Substitutions in a nanobody designed against MsrB

The target was the bacterial peptide methionine sulfoxide reductase MsrB.

Target sequence: MKGKDKIIRTEQEWKNILTPEQYTILREKGTERPFTGKYDLFFEPGTYVCAGCGHELFISDSKFNSGCGWPAFDAPVEKSAIEYKKDKGFGMMRVEILCSNCGGHLGHVFNDGPTETGERYCVNSASLNFKEEETKE

Starting nanobody, numbered sequentially like the target: QVKLEESGGGLVQAGGSLRLSCAASGRTSLISAMGWFRQTPGKERELVAAIDSLGGSTHYADSVKGRFTISRDNAKSTVYLQMNSLKPEDTAVYYCAAISGYDNKLYWGPGTQVTVSS

Co-folded model of the target and the binder:
């Protein structure tokens, strides 16, 4: 059984809960300008969730500085958190990454990553919210 | 709605160089890739070079590999085509193109003439 209970909303419903920037990125597959996103050079401990639905996508342990101007991760929390879709533009083969829970556009994954996974998940900051790791006593 | 405008075309001697620029305006956040096509009279447009919006992938036609380089300005929605070692067969109208990731719609610039004299 696929077992997936994807969140289904109309585009108007999405417009009511997302900022215009979030809507452009998550629903219209836009890309934020490089070096402008709040999570580009952000390395606090915690969990990154989908800004559209709150689904856990990445943890800070997987985040690295790619120098490309967007948040980069070498792996998701689990592969099933991400939906992968081939994207053909102008003879290039790219792999789009989407939140598997709501279908929100996150960015792309490339095979040029510097760590043992060999992968670079290049993600728009506008697609993410950060949940700080709780302080332990 | 994306608007594209090319610049940098012109006349050049064989073996010379030109640099084309393409500036995108409008809803540029929807662009997933940009590229250059060229067309000679009576032929279909052919892809010359392309680059994705996230800077990871490039593509070149075999006929220009090693001579042409596509690049982008990370801070702007502008792409460049550096054309080196130009040959008379590179003579064409060069079109900037962009593809939207949202609806896969193609946007074209008006084109710029490149003429390589022997």
């Amino acid at each position: 059984m696929k077992g997936k209970d994807k969140i289904i909303r109309t585009e108007q419903e999405w417009k009511n809960i997302l900022t215009p920037e979030q809507y452009t990125i998550l629903r219209e597959k836009g890309t934020e300008r490089p070096f402008t996103g709040k999570y580009d050079l952000f390395f606090e401990p915690g969990t990154y969730v989908c800004a559209g639905c709150g689904h856990e996508l990445f943890i800070s342990d997987s985040k690295f500085n790619s120098g490309c101007g967007w948040p980069a991760f070498d792996a998701p929390v689990e592969k099933s958190a991400i939906e992968y879709k081939k994207d053909k533009g102008f003879g290039m083969m790219r792999v789009e990454i989407l939140c598997s829970n709501c279908g929100g556009h996150l960015g792309h994954v490339f095979n040029d990553g510097p760590t043992e996974t060999g992968e670079r998940y290049c993600v728009n900051s506008a697609s993410l919210n950060f949940k700080e790791e709780e302080t332990k006593e | 709605q994306v608007k594209l405008e090319e610049s940098g075309g012109g006349l050049v001697q064989a073996g010379g160089s030109l640099r084309l620029s393409c500036a995108a305006s409008g809803r540029t956040s929807l662009i997933s890739a940009m590229g250059w096509f060229r067309q000679t009279p009576g032929k279909e447009r052919e892809l010359v070079a392309a680059i994705d919006s996230l800077g990871g992938s490039t593509h070149y036609a075999d006929s220009v590999k090693g001579r042409f380089t596509i690049s982008r300005d990370n801070a702007k929605s502008t792409v460049y085509l550096q054309m080196n070692s130009l040959k008379p067969e590179d003579t064409a109208v060069y079109y900037c193109a962009a593809i939207s990731g949202y609806d896969n719609k193609l946007y074209w610039g008006p084109g710029t003439q490149v003429t390589v004299s022997s």

All structures and effects on binding were predicted computationally, and none was measured.

The first trial combined G35I in CDR1 with S57Q in CDR2 and was predicted to weaken binding greatly. Binder G35 had grazed target F90, and S57 had rested against target M92. The variant could not be placed reliably, so crowding beside F90 remained only a possible cause.

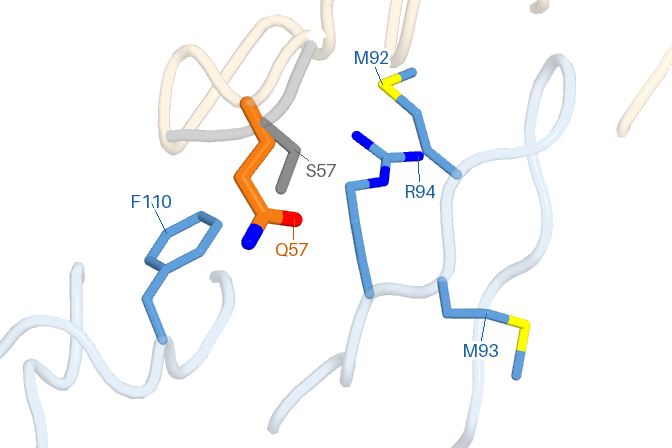
S57Q overlaid on the earlier pose near target M92, M93, R94 and F110, with the old side chain gray, the new one orange and target residues blue. Dashes in these pictures mark polar contacts in a single prediction; the description keeps to bonds found in a majority of the models.

Next, D52V and G56Y in CDR2 were predicted to diminish binding sharply. D52 had lain against target M92 and R94, while G56 had no consistent contact. No dependable pose emerged, but losing an acid beside arginine or a flexible loop glycine may have been costly.

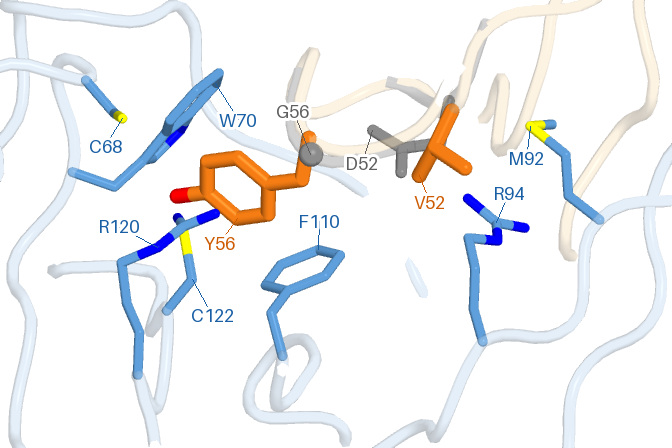
D52V and G56Y overlaid on the earlier pose near target W70, M92, R94 and F110.

L54I in CDR2 with I99E in CDR3 left predicted binding essentially unchanged. L54 had occupied a largely hydrophobic pocket formed by target T31, W70, H108, F110 and C122, and isoleucine reached all but H108. E99 still met target F90, although binder S32 lost a hydrogen bond to target R94.

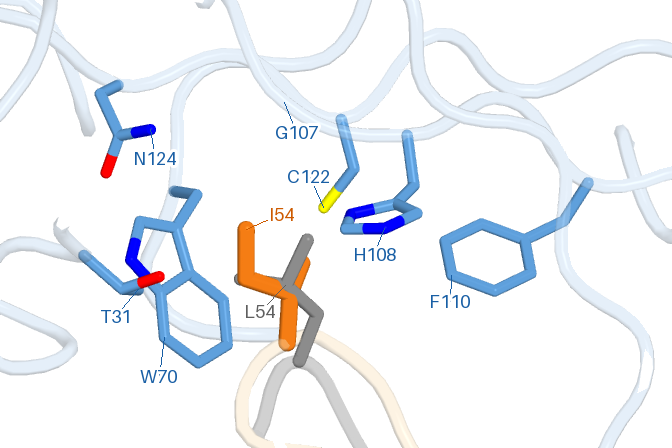
L54I among target T31, W70, H108, F110 and C122.

Pairing L54F with G101K in CDR3 also made little difference to predicted binding. Phenylalanine added target G107 to the pocket contacts, and K101 lay against target K29 and formed a salt bridge with D87. Binder H59 gained a hydrogen bond to the target G91 backbone, while S32 lost one to R94, so gains and losses may have cancelled.

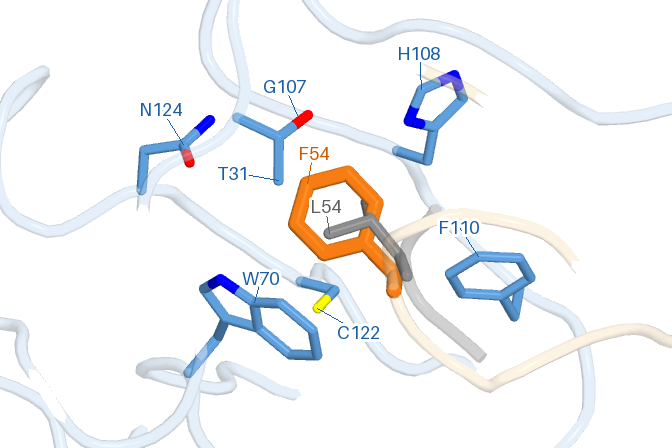
L54F among target W70, G107, H108, F110 and C122.

I51T and L54F, both in CDR2, were predicted to strengthen binding and were carried forward. F54 and H59 made the same additional contacts as in the preceding trial, but S32 kept its hydrogen bond and binder S53 settled against target T31. Position 51 only brushed target M92 before and after, so its contacts did not explain the gain.

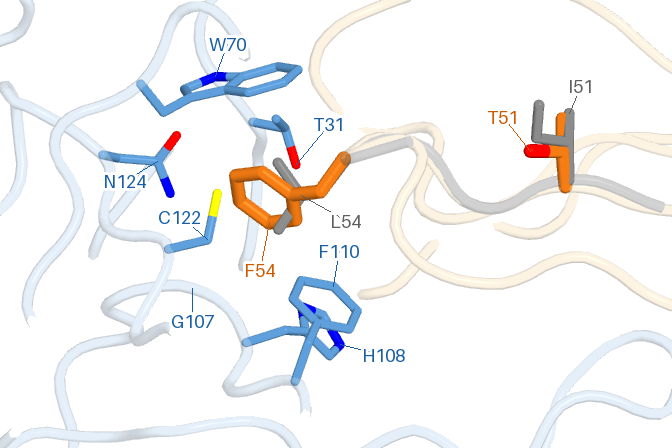
L54F and I51T, with target T31, W70, G107 and F110.

On that background, A33I in CDR1 and F54M were predicted to boost binding, giving a new best design so far. Alanine had touched only target F90, whereas isoleucine also reached G89, M92 and R94, plausibly filling spare room along this strand. Flexible M54 traded target H108 for V123. Binder D52 gained a salt bridge with R94, and I99 reached G89. The two substitutions' contributions could not be separated.

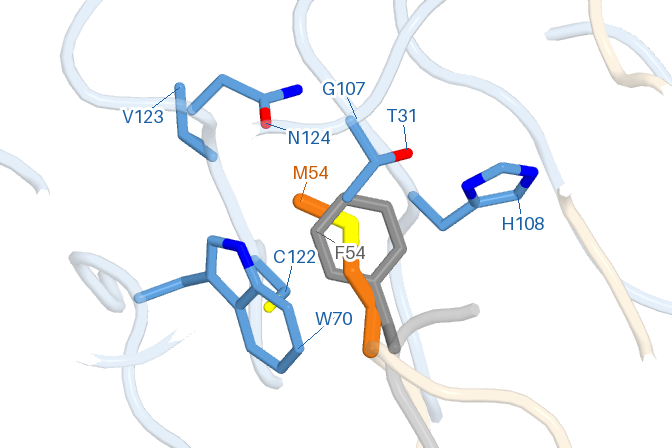
F54M among target T31, W70, G107, C122 and V123.

A large drop in binding was predicted for S57N with A97E in CDR3. S57 had been in slight contact with target M92, and A97 had sat against F90. The model gave no reliable arrangement, though a charged group would probably be poorly suited to the space beside that ring.

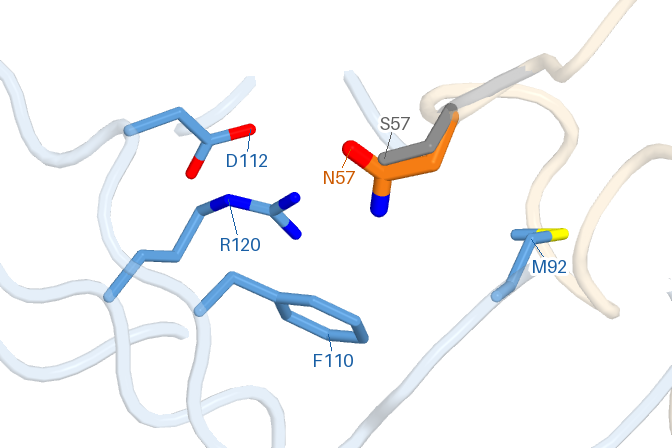
S57N overlaid on the earlier pose near target M92, F110, D112 and R120.

The combination I33A, T51I, M54L and I99E was predicted to weaken binding substantially. Position 33 retreated to target F90 alone, and L54 regained H108 but lost F110, C122 and V123. E99 formed a salt bridge with target R94, while D52 lost its own and S32 lost a hydrogen bond. Because I99E had appeared in a neutral trial, undoing the retained substitutions was the likelier cause.

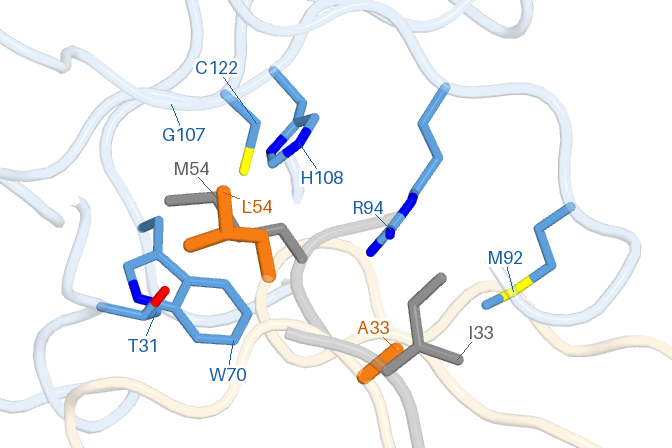
M54L and I33A, with target T31, W70, M92, R94 and H108.

G35W with A97Y was predicted to diminish binding severely, and the complex could not be modelled with confidence. Both original residues were small and adjoined target F90, so the added aromatic rings may have taken the space it needed.

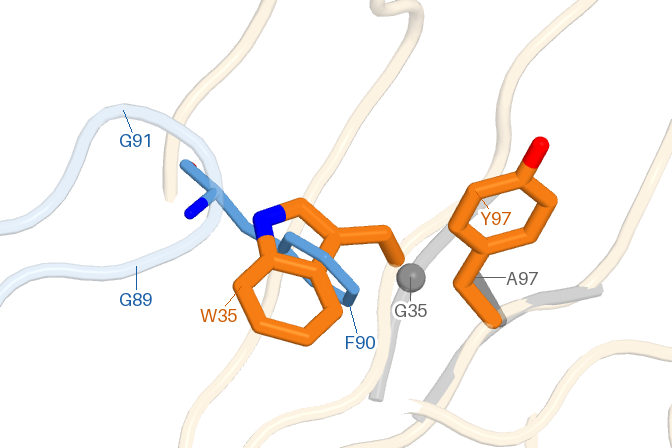
G35W and A97Y overlaid on the earlier pose near target G89, F90 and G91.

Predicted binding was also much weaker with D52H, G55N, A97R and I99G. D52 had bridged to target R94 and touched F110, the G55 backbone had hydrogen-bonded to target R120, and A97 and I99 had flanked F90. With no trustworthy pose, the loss could not be assigned among these sites.

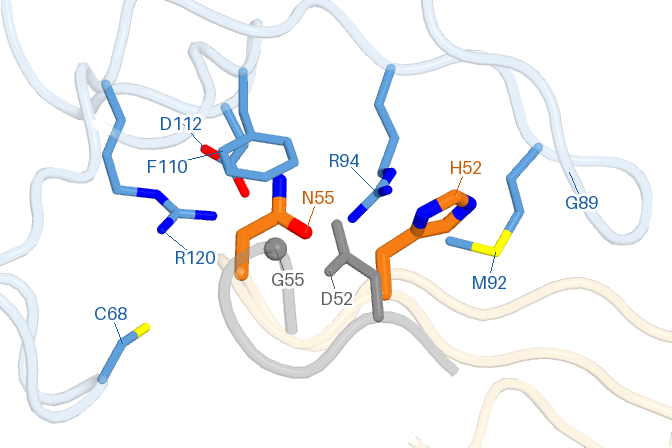
D52H and G55N overlaid on the earlier pose near target R94, F110 and R120.

S29F in CDR1, together with D52E, M54F and I99E, was predicted to weaken binding markedly. F29 kept the backbone hydrogen bond to target T31 and added T24, E52 preserved the R94 salt bridge, and F54 exchanged V123 for H108 and N124. However, E99 lost G89 and approached target D87, where like charges may have repelled. Binder framework residue N74 also lost contact with target F35.

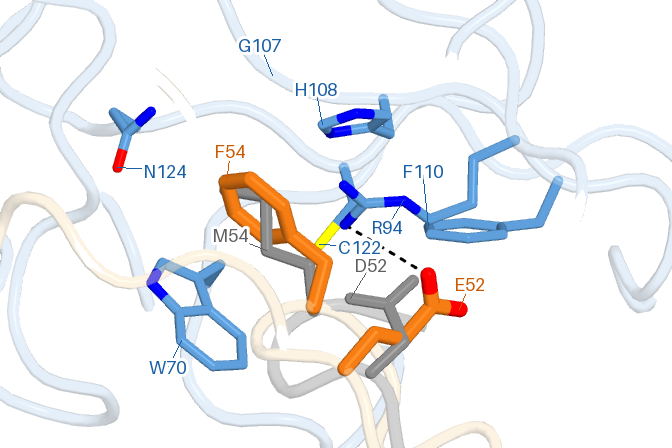
M54F and D52E, with target W70, R94, H108, F110 and N124.

For S32P in CDR1 and H59Y in CDR2, the prediction was greatly diminished binding. Proline, which has neither a hydroxyl nor a backbone NH, gave up serine's hydrogen bonding to target R94. Y59 retained target G91 but lost M92, which binder A50 picked up, and M54 lost V123. The missing polar contact was a plausible contributor.

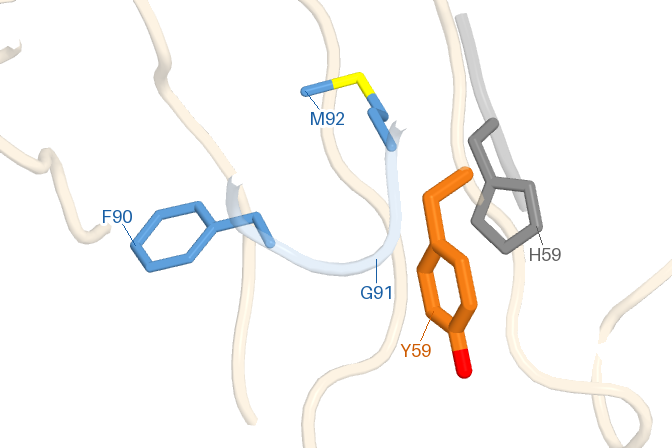
H59Y beside target F90, G91 and M92.

G55R, A97Y, A98Q and L106I were together predicted to weaken binding sharply, leaving the pose uncertain. G55 had bonded to target R120 through its backbone, and the three CDR3 residues had bordered F90, A98 only marginally. Crowding at F90 or repulsion between the arginines could have been responsible.

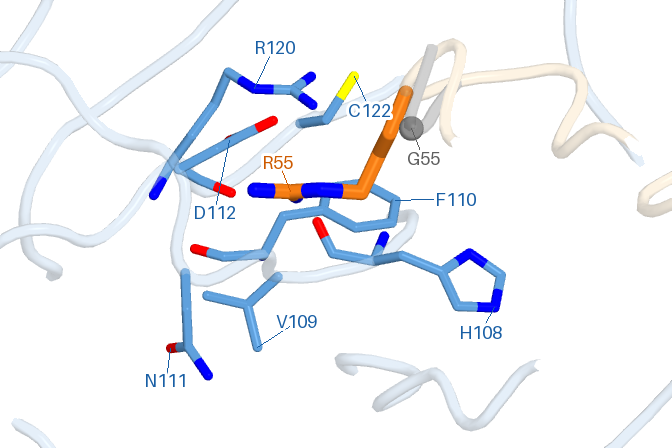
G55R overlaid on the earlier pose near target F110, D112 and R120.

S29N and M34Y in CDR1, with G55Q and S57K in CDR2, were predicted to boost binding and were all retained. Where serine had only skimmed target M92, the long K57 side chain lay along M92 and F110 and hydrogen-bonded to the M93 backbone. N29 kept the backbone bond to target T31, and position 34 remained marginal to F90. Q55 grazed W70 but lost the R120 bond, and I99 lost G89. K57 offered the clearest explanation, although it was not tested alone.

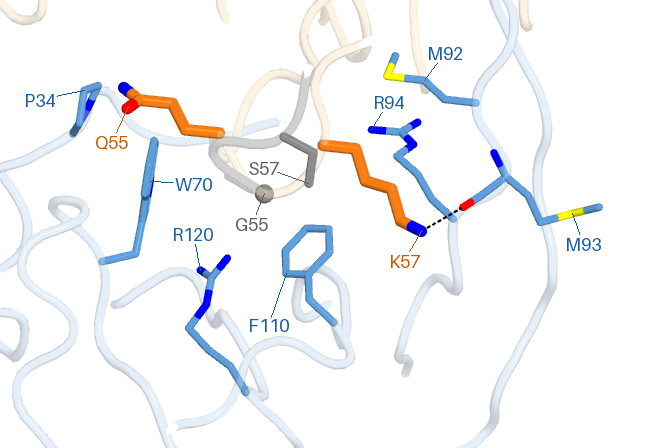
S57K and G55Q, with target W70, M92, M93, F110 and R120.

Adding I31F in CDR1 and D103N in CDR3 was predicted to diminish binding. Binder position 31 stayed at the fringe of target T31, and 103 had no steady contact in either form. The effect may have been indirect: despite some new packing nearby, S32 lost its backbone hydrogen bond to target R94 and S53 lost its bond to T31.

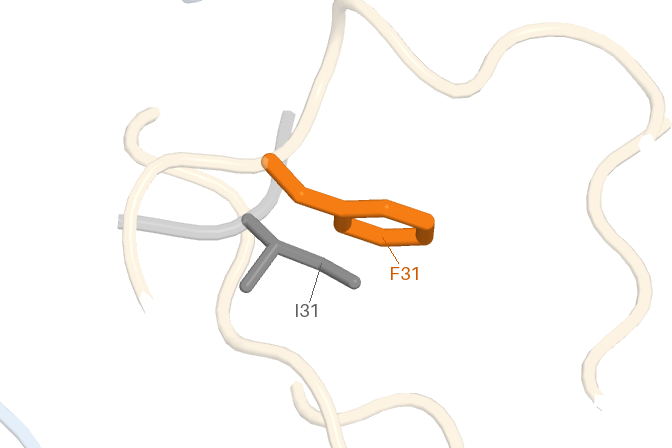
I31F, with no target residue close enough to be drawn.

I31F with D52E was predicted to weaken binding greatly, and no credible pose was found. I31 had been peripheral, whereas D52 had contacted target R94 and F110. Glutamate had preserved the salt bridge in an earlier trial, so its extra length did not by itself explain the uncertain pose.

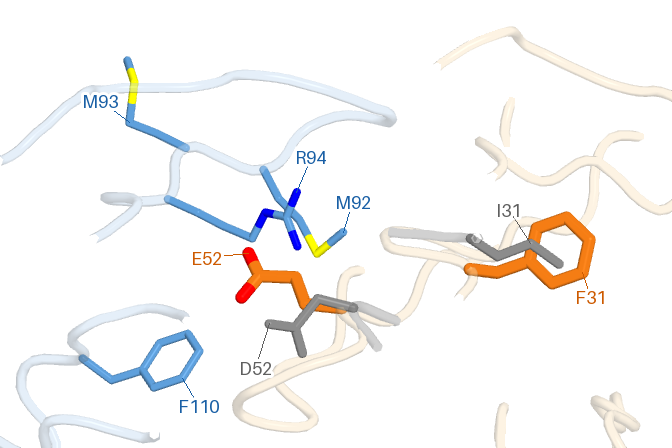
D52E and I31F overlaid on the earlier pose near target M92, R94 and F110.

S53W in CDR2 with the reversion K57S was predicted to diminish binding considerably. Tryptophan lost serine's hydrogen bond to target T31 and only brushed T31 and W70. S57 gave up lysine's packing and its bond to the M93 backbone, and M54 lost F110. New contacts by binder D52, Q55 and I99 apparently did not compensate.

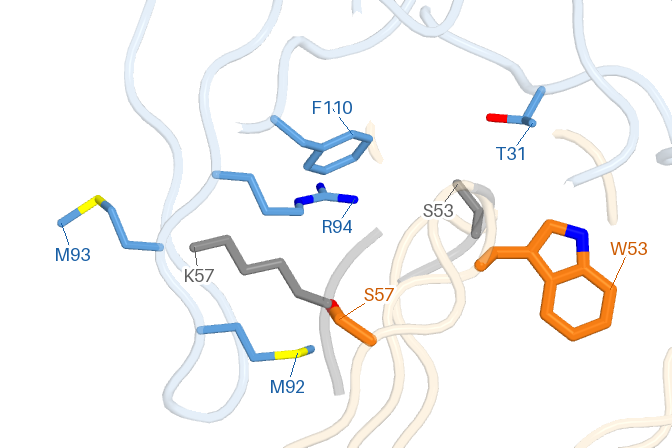
S53W and K57S, with target T31, M92, M93 and F110.

The best design overall carried S29N, A33I, M34Y, I51T, L54M, G55Q and S57K. It had a confidently modelled interface and was predicted to bind far more strongly than the starting nanobody.

Final sequence: QVKLEESGGGLVQAGGSLRLSCAASGRTNLISIYGWFRQTPGKERELVAATDSMQGKTHYADSVKGRFTISRDNAKSTVYLQMNSLKPEDTAVYYCAAISGYDNKLYWGPGTQVTVSS

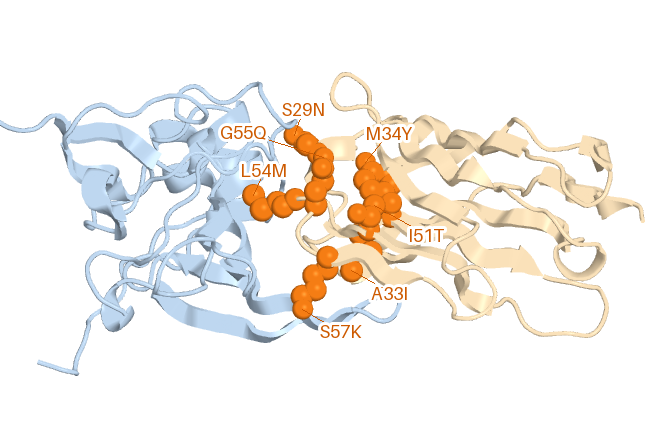
The final complex, with the target pale blue, the binder pale orange and side chains that differ from the start as orange spheres.

Overall, the predictions favored a hydrophobic enclosure for target F90, built from binder I33, F37, L47, A50, A97, I99 and L106, with positions 35 and 97 kept small. The pocket at target W70, F110 and C122 accepted several hydrophobic residues at binder position 54, with methionine in the best design. Favored polar contacts linked binder S32 and D52 to target R94, N29 and S53 to target T31, and the long K57 side chain to the M93 backbone. Binder R27, never varied, paired with target T24 and E28. The predictions argued against bulk or charge at 35 and 97, replacing D52, and losing the serine hydrogen bonds at 32 and 53, although each of these was tested only alongside other substitutions.